# Interface substitutions in a minibinder against a bacterial OsmC family protein

Target, an OsmC family protein from bacteria (possibly a single domain of it): MSAPAAASTVLTSSVRGRLVTGTEVAITARQHEFTIDEPQSLGGADKGANPIEHLLAARASCTVISYQVWADSRQPR

Starting minibinder, 88 residues: LSERIRRAAVALFILILREQGARRARIIIEPRPDRVIGRALFEDEDGRRRAMAMRVRFDEDEIEFDLKQTQPQPVDDGQPYPPPFDDN

The site comprised a target strand running from V10 to L19, the preceding loop residues S8 and T9, and the helical residues L55 and R59. The binder laid its fourth strand alongside the target strand, with backbone hydrogen bonds joining binder D61, I63, F65, L67, Q69 and Q71 to target L19, G17, V15, S13, L11 and T9, respectively. Between these, binder E62 lay against target R16 and R18, D66 hydrogen-bonded to target S14, and K68 rested on target V10. Salt bridges linked binder E62 to target R16, and E19, in the binder's first helix, to target R59.

All structures and effects on binding described here were computed by a structure prediction model, and none was measured in the laboratory. Each step altered the baseline, meaning the best binder up to that point, and was compared with it.

## The fourth strand and the loop leading into it

Step 1 changed E to D at position 19 and I to L at position 63, and computed binding stayed about level. The shorter acid still formed a salt bridge with target R59, and leucine kept the backbone bond to target G17. Binder D61 lost its bond to target L19 but met R18, while binder K68 gained contact with target T12. The starting design remained the baseline.

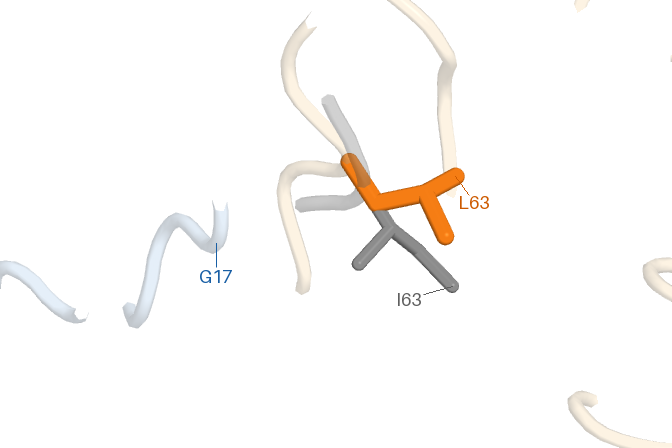
I to L at binder position 63 beside target G17, with the old side chain in gray, the new one in orange and the target in blue. Here and below, any dashes link polar atoms that lie close in one sampled model; a bond that most other predictions lack is treated as absent in the text.

Step 2 substituted F to D at position 65 and D to N at position 66, in the middle of the strand, and the modelled interface deteriorated sharply. The original residues had bonded to target V15 and S14, but the variant could not be placed reliably on the target. Aspartate is charged and poorly suited to strands, so it may have unsettled position 65, although the neighbouring asparagine could also have been responsible. Both were discarded.

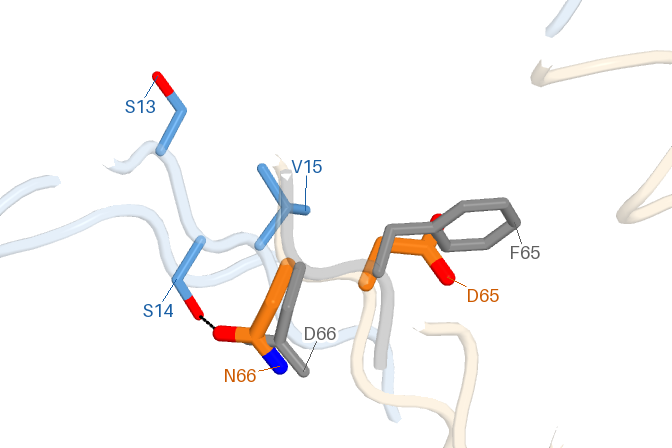
F to D at position 65 and D to N at position 66, with target S13, S14 and V15.

In step 3, I to E at position 28 and I to N at position 63 left predicted binding essentially unchanged. Position 28, in the first strand, had no lasting contact with the target in either form. The binder adopted a different pose, in which N63 bonded through its backbone to target L19 instead of G17 and also leaned against it. Neither substitution was kept.

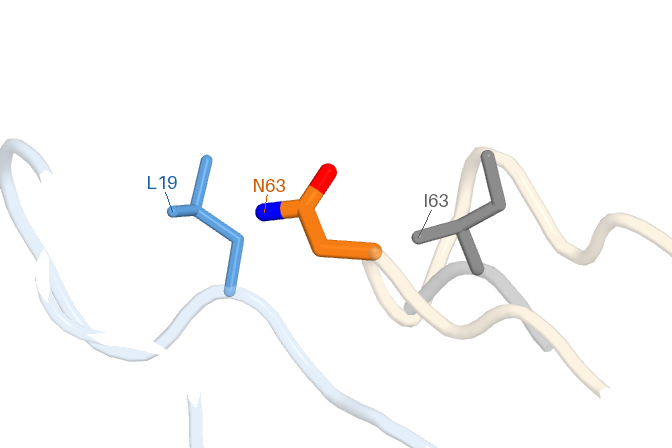
I to N at position 63 near target L19, with the old binder laid onto the new pose.

Step 4 combined E to D at position 62 with F to Y at position 65, with no appreciable effect on computed binding. The shorter D62 preserved the salt bridge to target R16 but no longer reached R18. Tyrosine maintained the backbone bond to target V15, and binder I63 settled against target G17. The baseline stood.

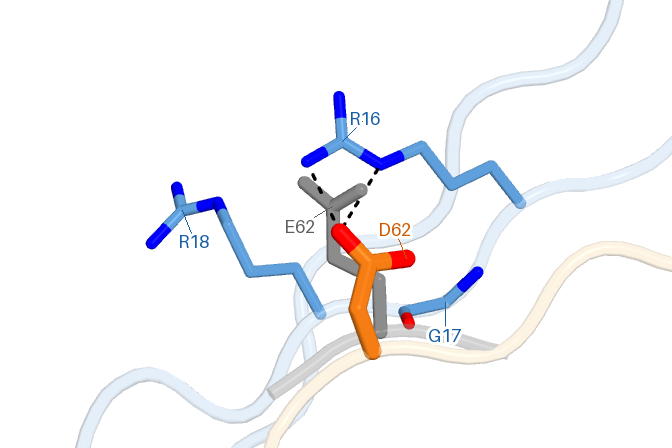
E to D at position 62, with target R16, G17 and R18.

Step 5 introduced D to E at loop position 61 and I to K at position 63, and the modelled interface was about as good as before. The pose changed, with K63 taking over the backbone bond to target L19 and E61 left without a stable partner. As in step 3, a polar residue at position 63 accompanied a shifted strand pairing. The variant was set aside.

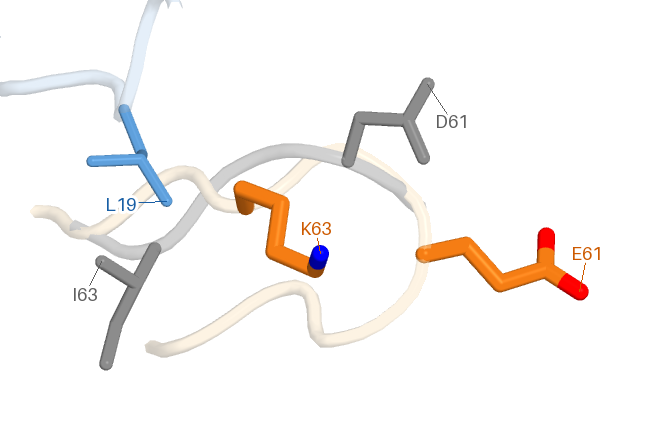
I to K at position 63 and D to E at position 61 near target L19, with the old binder superposed on the new pose.

Step 6 paired E to D at position 19 with F to Y at position 65, and computed binding held steady. The salt bridge to target R59 and the backbone bond to target V15 both persisted, suggesting that a shorter acid and an added ring hydroxyl were tolerated. The pair was not carried forward.

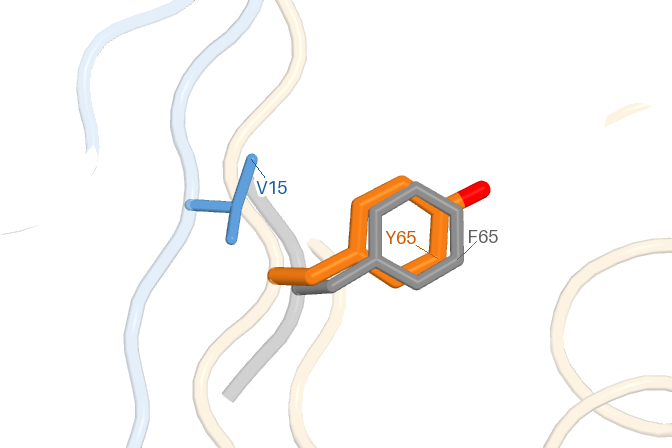
F to Y at position 65, beside target V15.

In step 7, D to S at position 59 and D to E at position 61 made little difference to predicted binding. Binder position 59, in the third strand, had no persistent target contact before or after. E61 retained the bond to target L19, which uses only backbone atoms and need not depend on side-chain length. The baseline was unchanged.

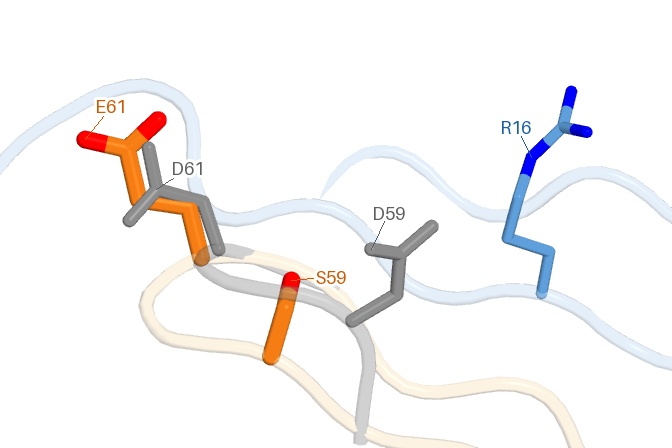
D to E at position 61 and D to S at position 59, with target R16.

## The first helix and the side chains along the strand

Step 8 changed E to Y at position 19 and E to L at position 62, which was predicted to diminish binding. Tyrosine lay against target R59 and C62, and leucine touched target R18 but not R16. Both salt bridges had disappeared, so uncharged packing was probably a poor replacement for charge pairing with the arginines. The loss could not be assigned to either position alone, and both substitutions were dropped.

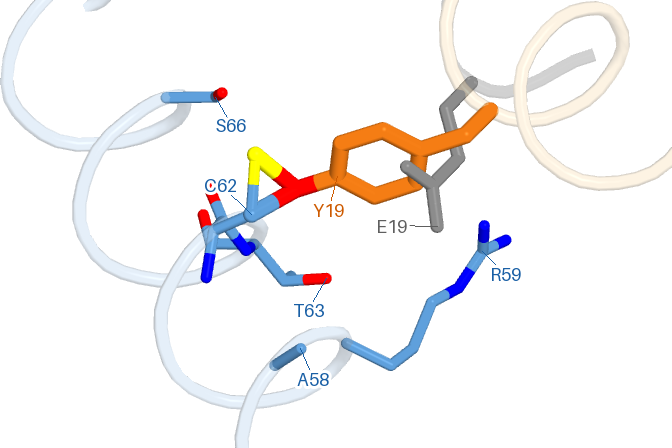
E to Y at position 19, with target A58, R59, C62, T63 and S66.

Step 9 made the substitutions L to N at position 67 and Q to S at position 71, in the strand and the loop after it, and computed binding remained comparable. The backbone bonds to target S13 and T9 survived. Serine touched target L11 as well as T9, and binder K68 reached target T12, but these additions brought no clear advantage and the baseline stayed.

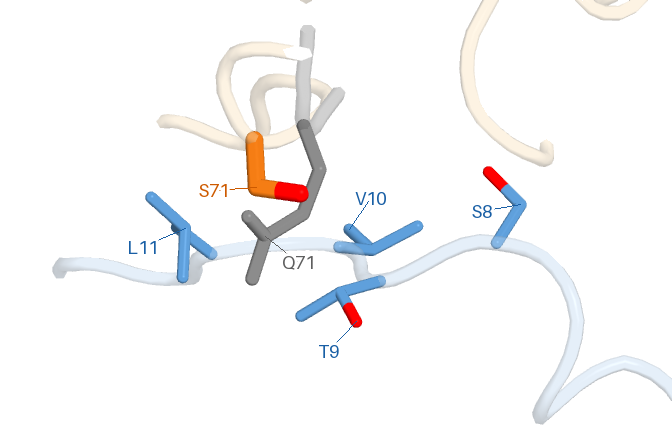
Q to S at position 71, with target S8, T9, V10 and L11.

With R to I at position 6 and Q to M at position 69, step 10 neither improved nor impaired the modelled interface. Position 6, in the first helix, did not engage the target consistently with either residue. Methionine made the same backbone bond to target L11 as glutamine had. Neither was retained.

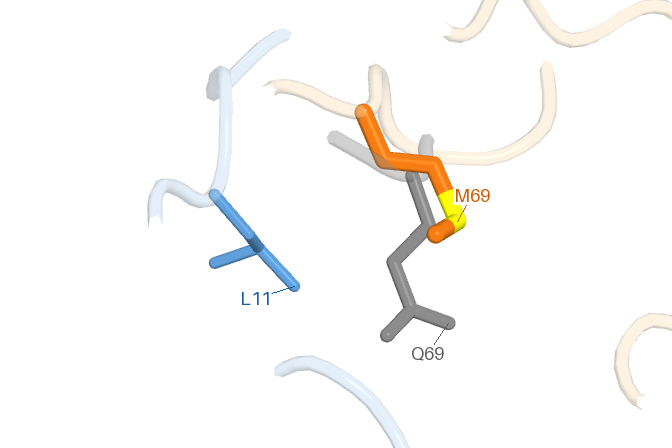
Q to M at position 69, beside target L11.

Step 11 changed L to R at position 15, in the first helix, and K to R at position 68, and computed binding went down steeply. L15 had only grazed target L55 and R59, and its replacement held no regular contact. The binder took up another pose, with position 68 against target S14 instead of V10. A positive charge near target R59 may have been repelled, or the bulkier R68 may have fitted poorly. The variant was rejected.

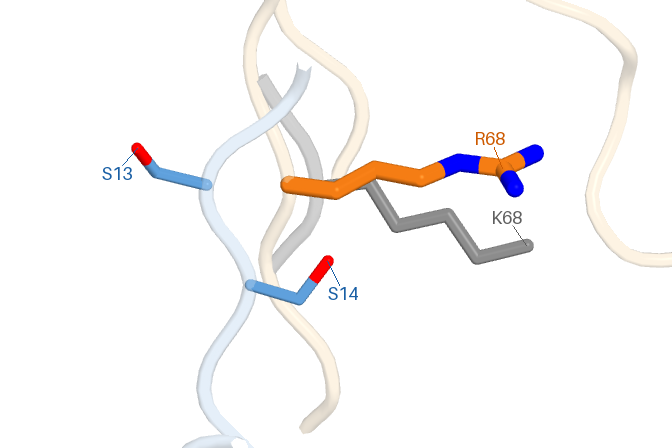
K to R at position 68 near target S13 and S14, with the old binder overlaid on the new pose.

Step 12 joined E to D at position 19 with D to T at position 66, and the modelled interface improved. D19 kept the salt bridge to target R59, while T66 preserved the hydrogen bond to target S14 and also packed against it. Threonine offers both a hydroxyl and a methyl group, and its β-branched shape suits strands. It was the likelier contributor, since D19 had appeared in the neutral steps 1 and 6, but it was not tested alone. This variant became the baseline.

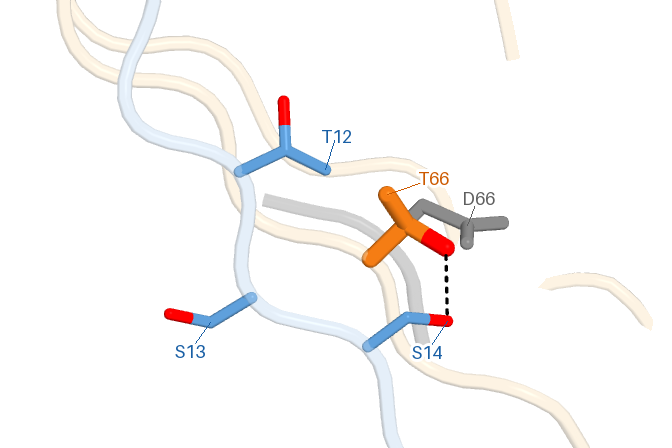
D to T at position 66, with target T12, S13 and S14.

## The strand centre and the loop beyond it

Step 13 substituted E to N at position 62 and T to N at position 66, and computed binding fell. N62 stayed against target R18 but lost R16, while N66 hydrogen-bonded to target S14 without threonine's packing. Either the missing charge beside the arginines or the looser fit at S14 could have accounted for the decline. E62 and T66 were retained.

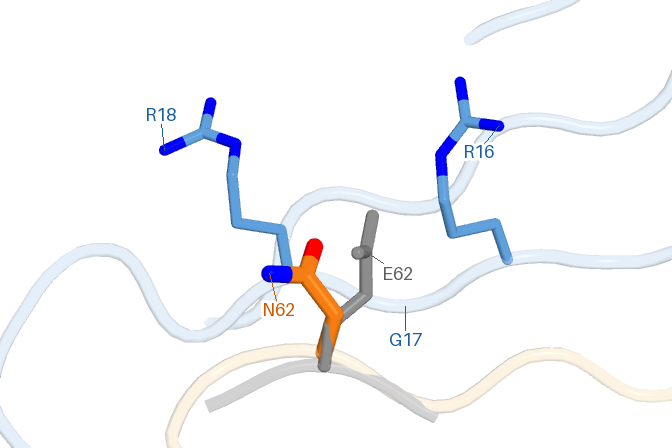
E to N at position 62, with target R16, G17 and R18.

In step 14, I to V at position 63 and F to I at position 65 were together predicted to boost binding. The contacts did not explain this: the backbone bonds to target G17 and V15 were unchanged, and valine lost the packing that I63 had made on G17 in the baseline. Both new residues are compact and β-branched, and they may have supported the strand's pairing geometry. Both entered the baseline.

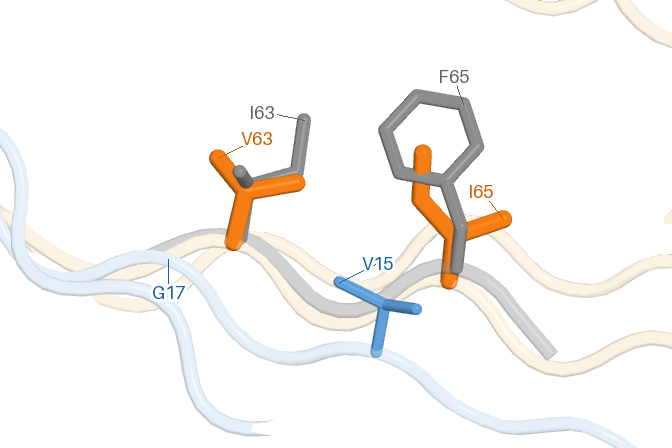
I to V at position 63 and F to I at position 65, with target V15 and G17.

Step 15 changed G to I at position 38 and Q to P at position 71, leaving predicted binding much the same. Position 38, in the second strand, made no sustained target contact either way. Proline, which lacks an amide hydrogen, lost the backbone bond to target T9 but still rested against it, suggesting that this peripheral bond was dispensable. The substitutions were not adopted.

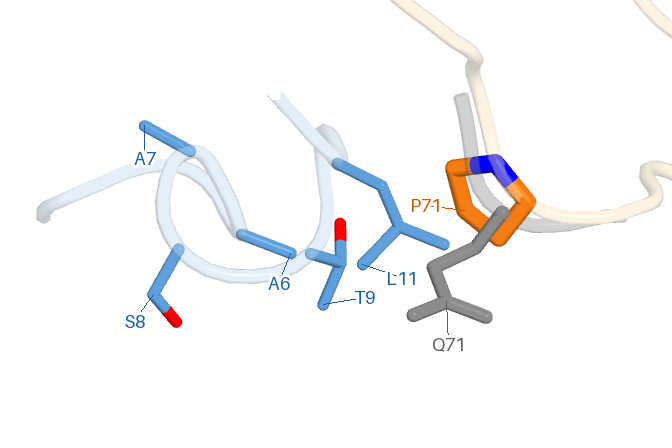
Q to P at position 71, with target A6, A7, S8, T9 and L11.

Step 16 combined I to F at position 65 with P to L at loop position 84, and the modelled interface deteriorated. Phenylalanine kept the bond to target V15 and added a backbone hydrogen bond to S14, and leucine gained contact with target V10, so the contacts offered no explanation. The outcome was consistent with a preference for isoleucine at position 65, although removing proline might also have loosened the loop. The baseline was kept.

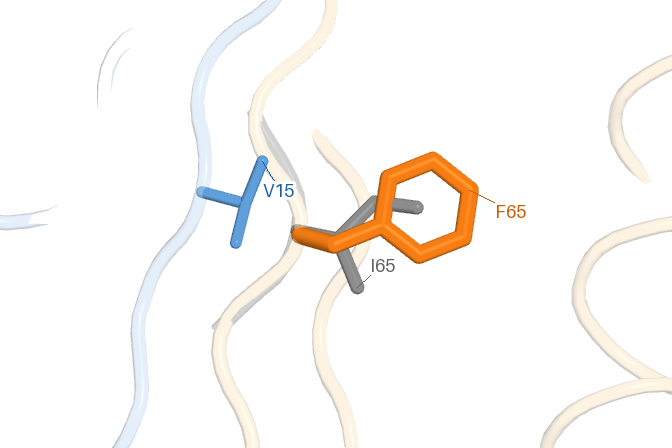
I to F at position 65, beside target V15.

## The interface as a whole

The best design overall came from step 14: LSERIRRAAVALFILILRDQGARRARIIIEPRPDRVIGRALFEDEDGRRRAMAMRVRFDEDEVEITLKQTQPQPVDDGQPYPPPFDDN

It carried E to D at position 19, I to V at position 63, F to I at position 65 and D to T at position 66. Its computed binding was far better than that of the starting design, and its interface was predicted with confidence.

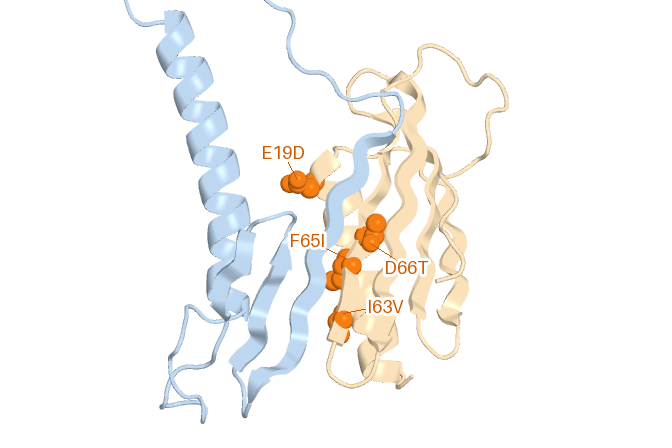
The whole final complex, with the target in pale blue, the binder in pale orange and the side chains that differ from the start as orange spheres.

The predictions favored a binder that paired its backbone with the target from T9 to L19, through binder positions 61, 63, 65, 67, 69 and 71. The preferred combination placed β-branched hydrophobic residues, valine and isoleucine, at 63 and 65, with threonine at 66 against target S14. It kept an acid at binder position 19 for target R59 and another at 62 for target R16, with either aspartate or glutamate tolerated, and lysine at 68 across target V10 and T12. Binder positions 61, 67, 69 and 71 accepted the replacements tried.

Because substitutions came in pairs, the predictions argued against combinations: removing both acids, placing asparagine at both 62 and 66, and restoring phenylalanine at 65 alongside leucine at 84. They weighed most heavily against aspartate at 65 with asparagine at 66, and against arginines at 15 and 68 together.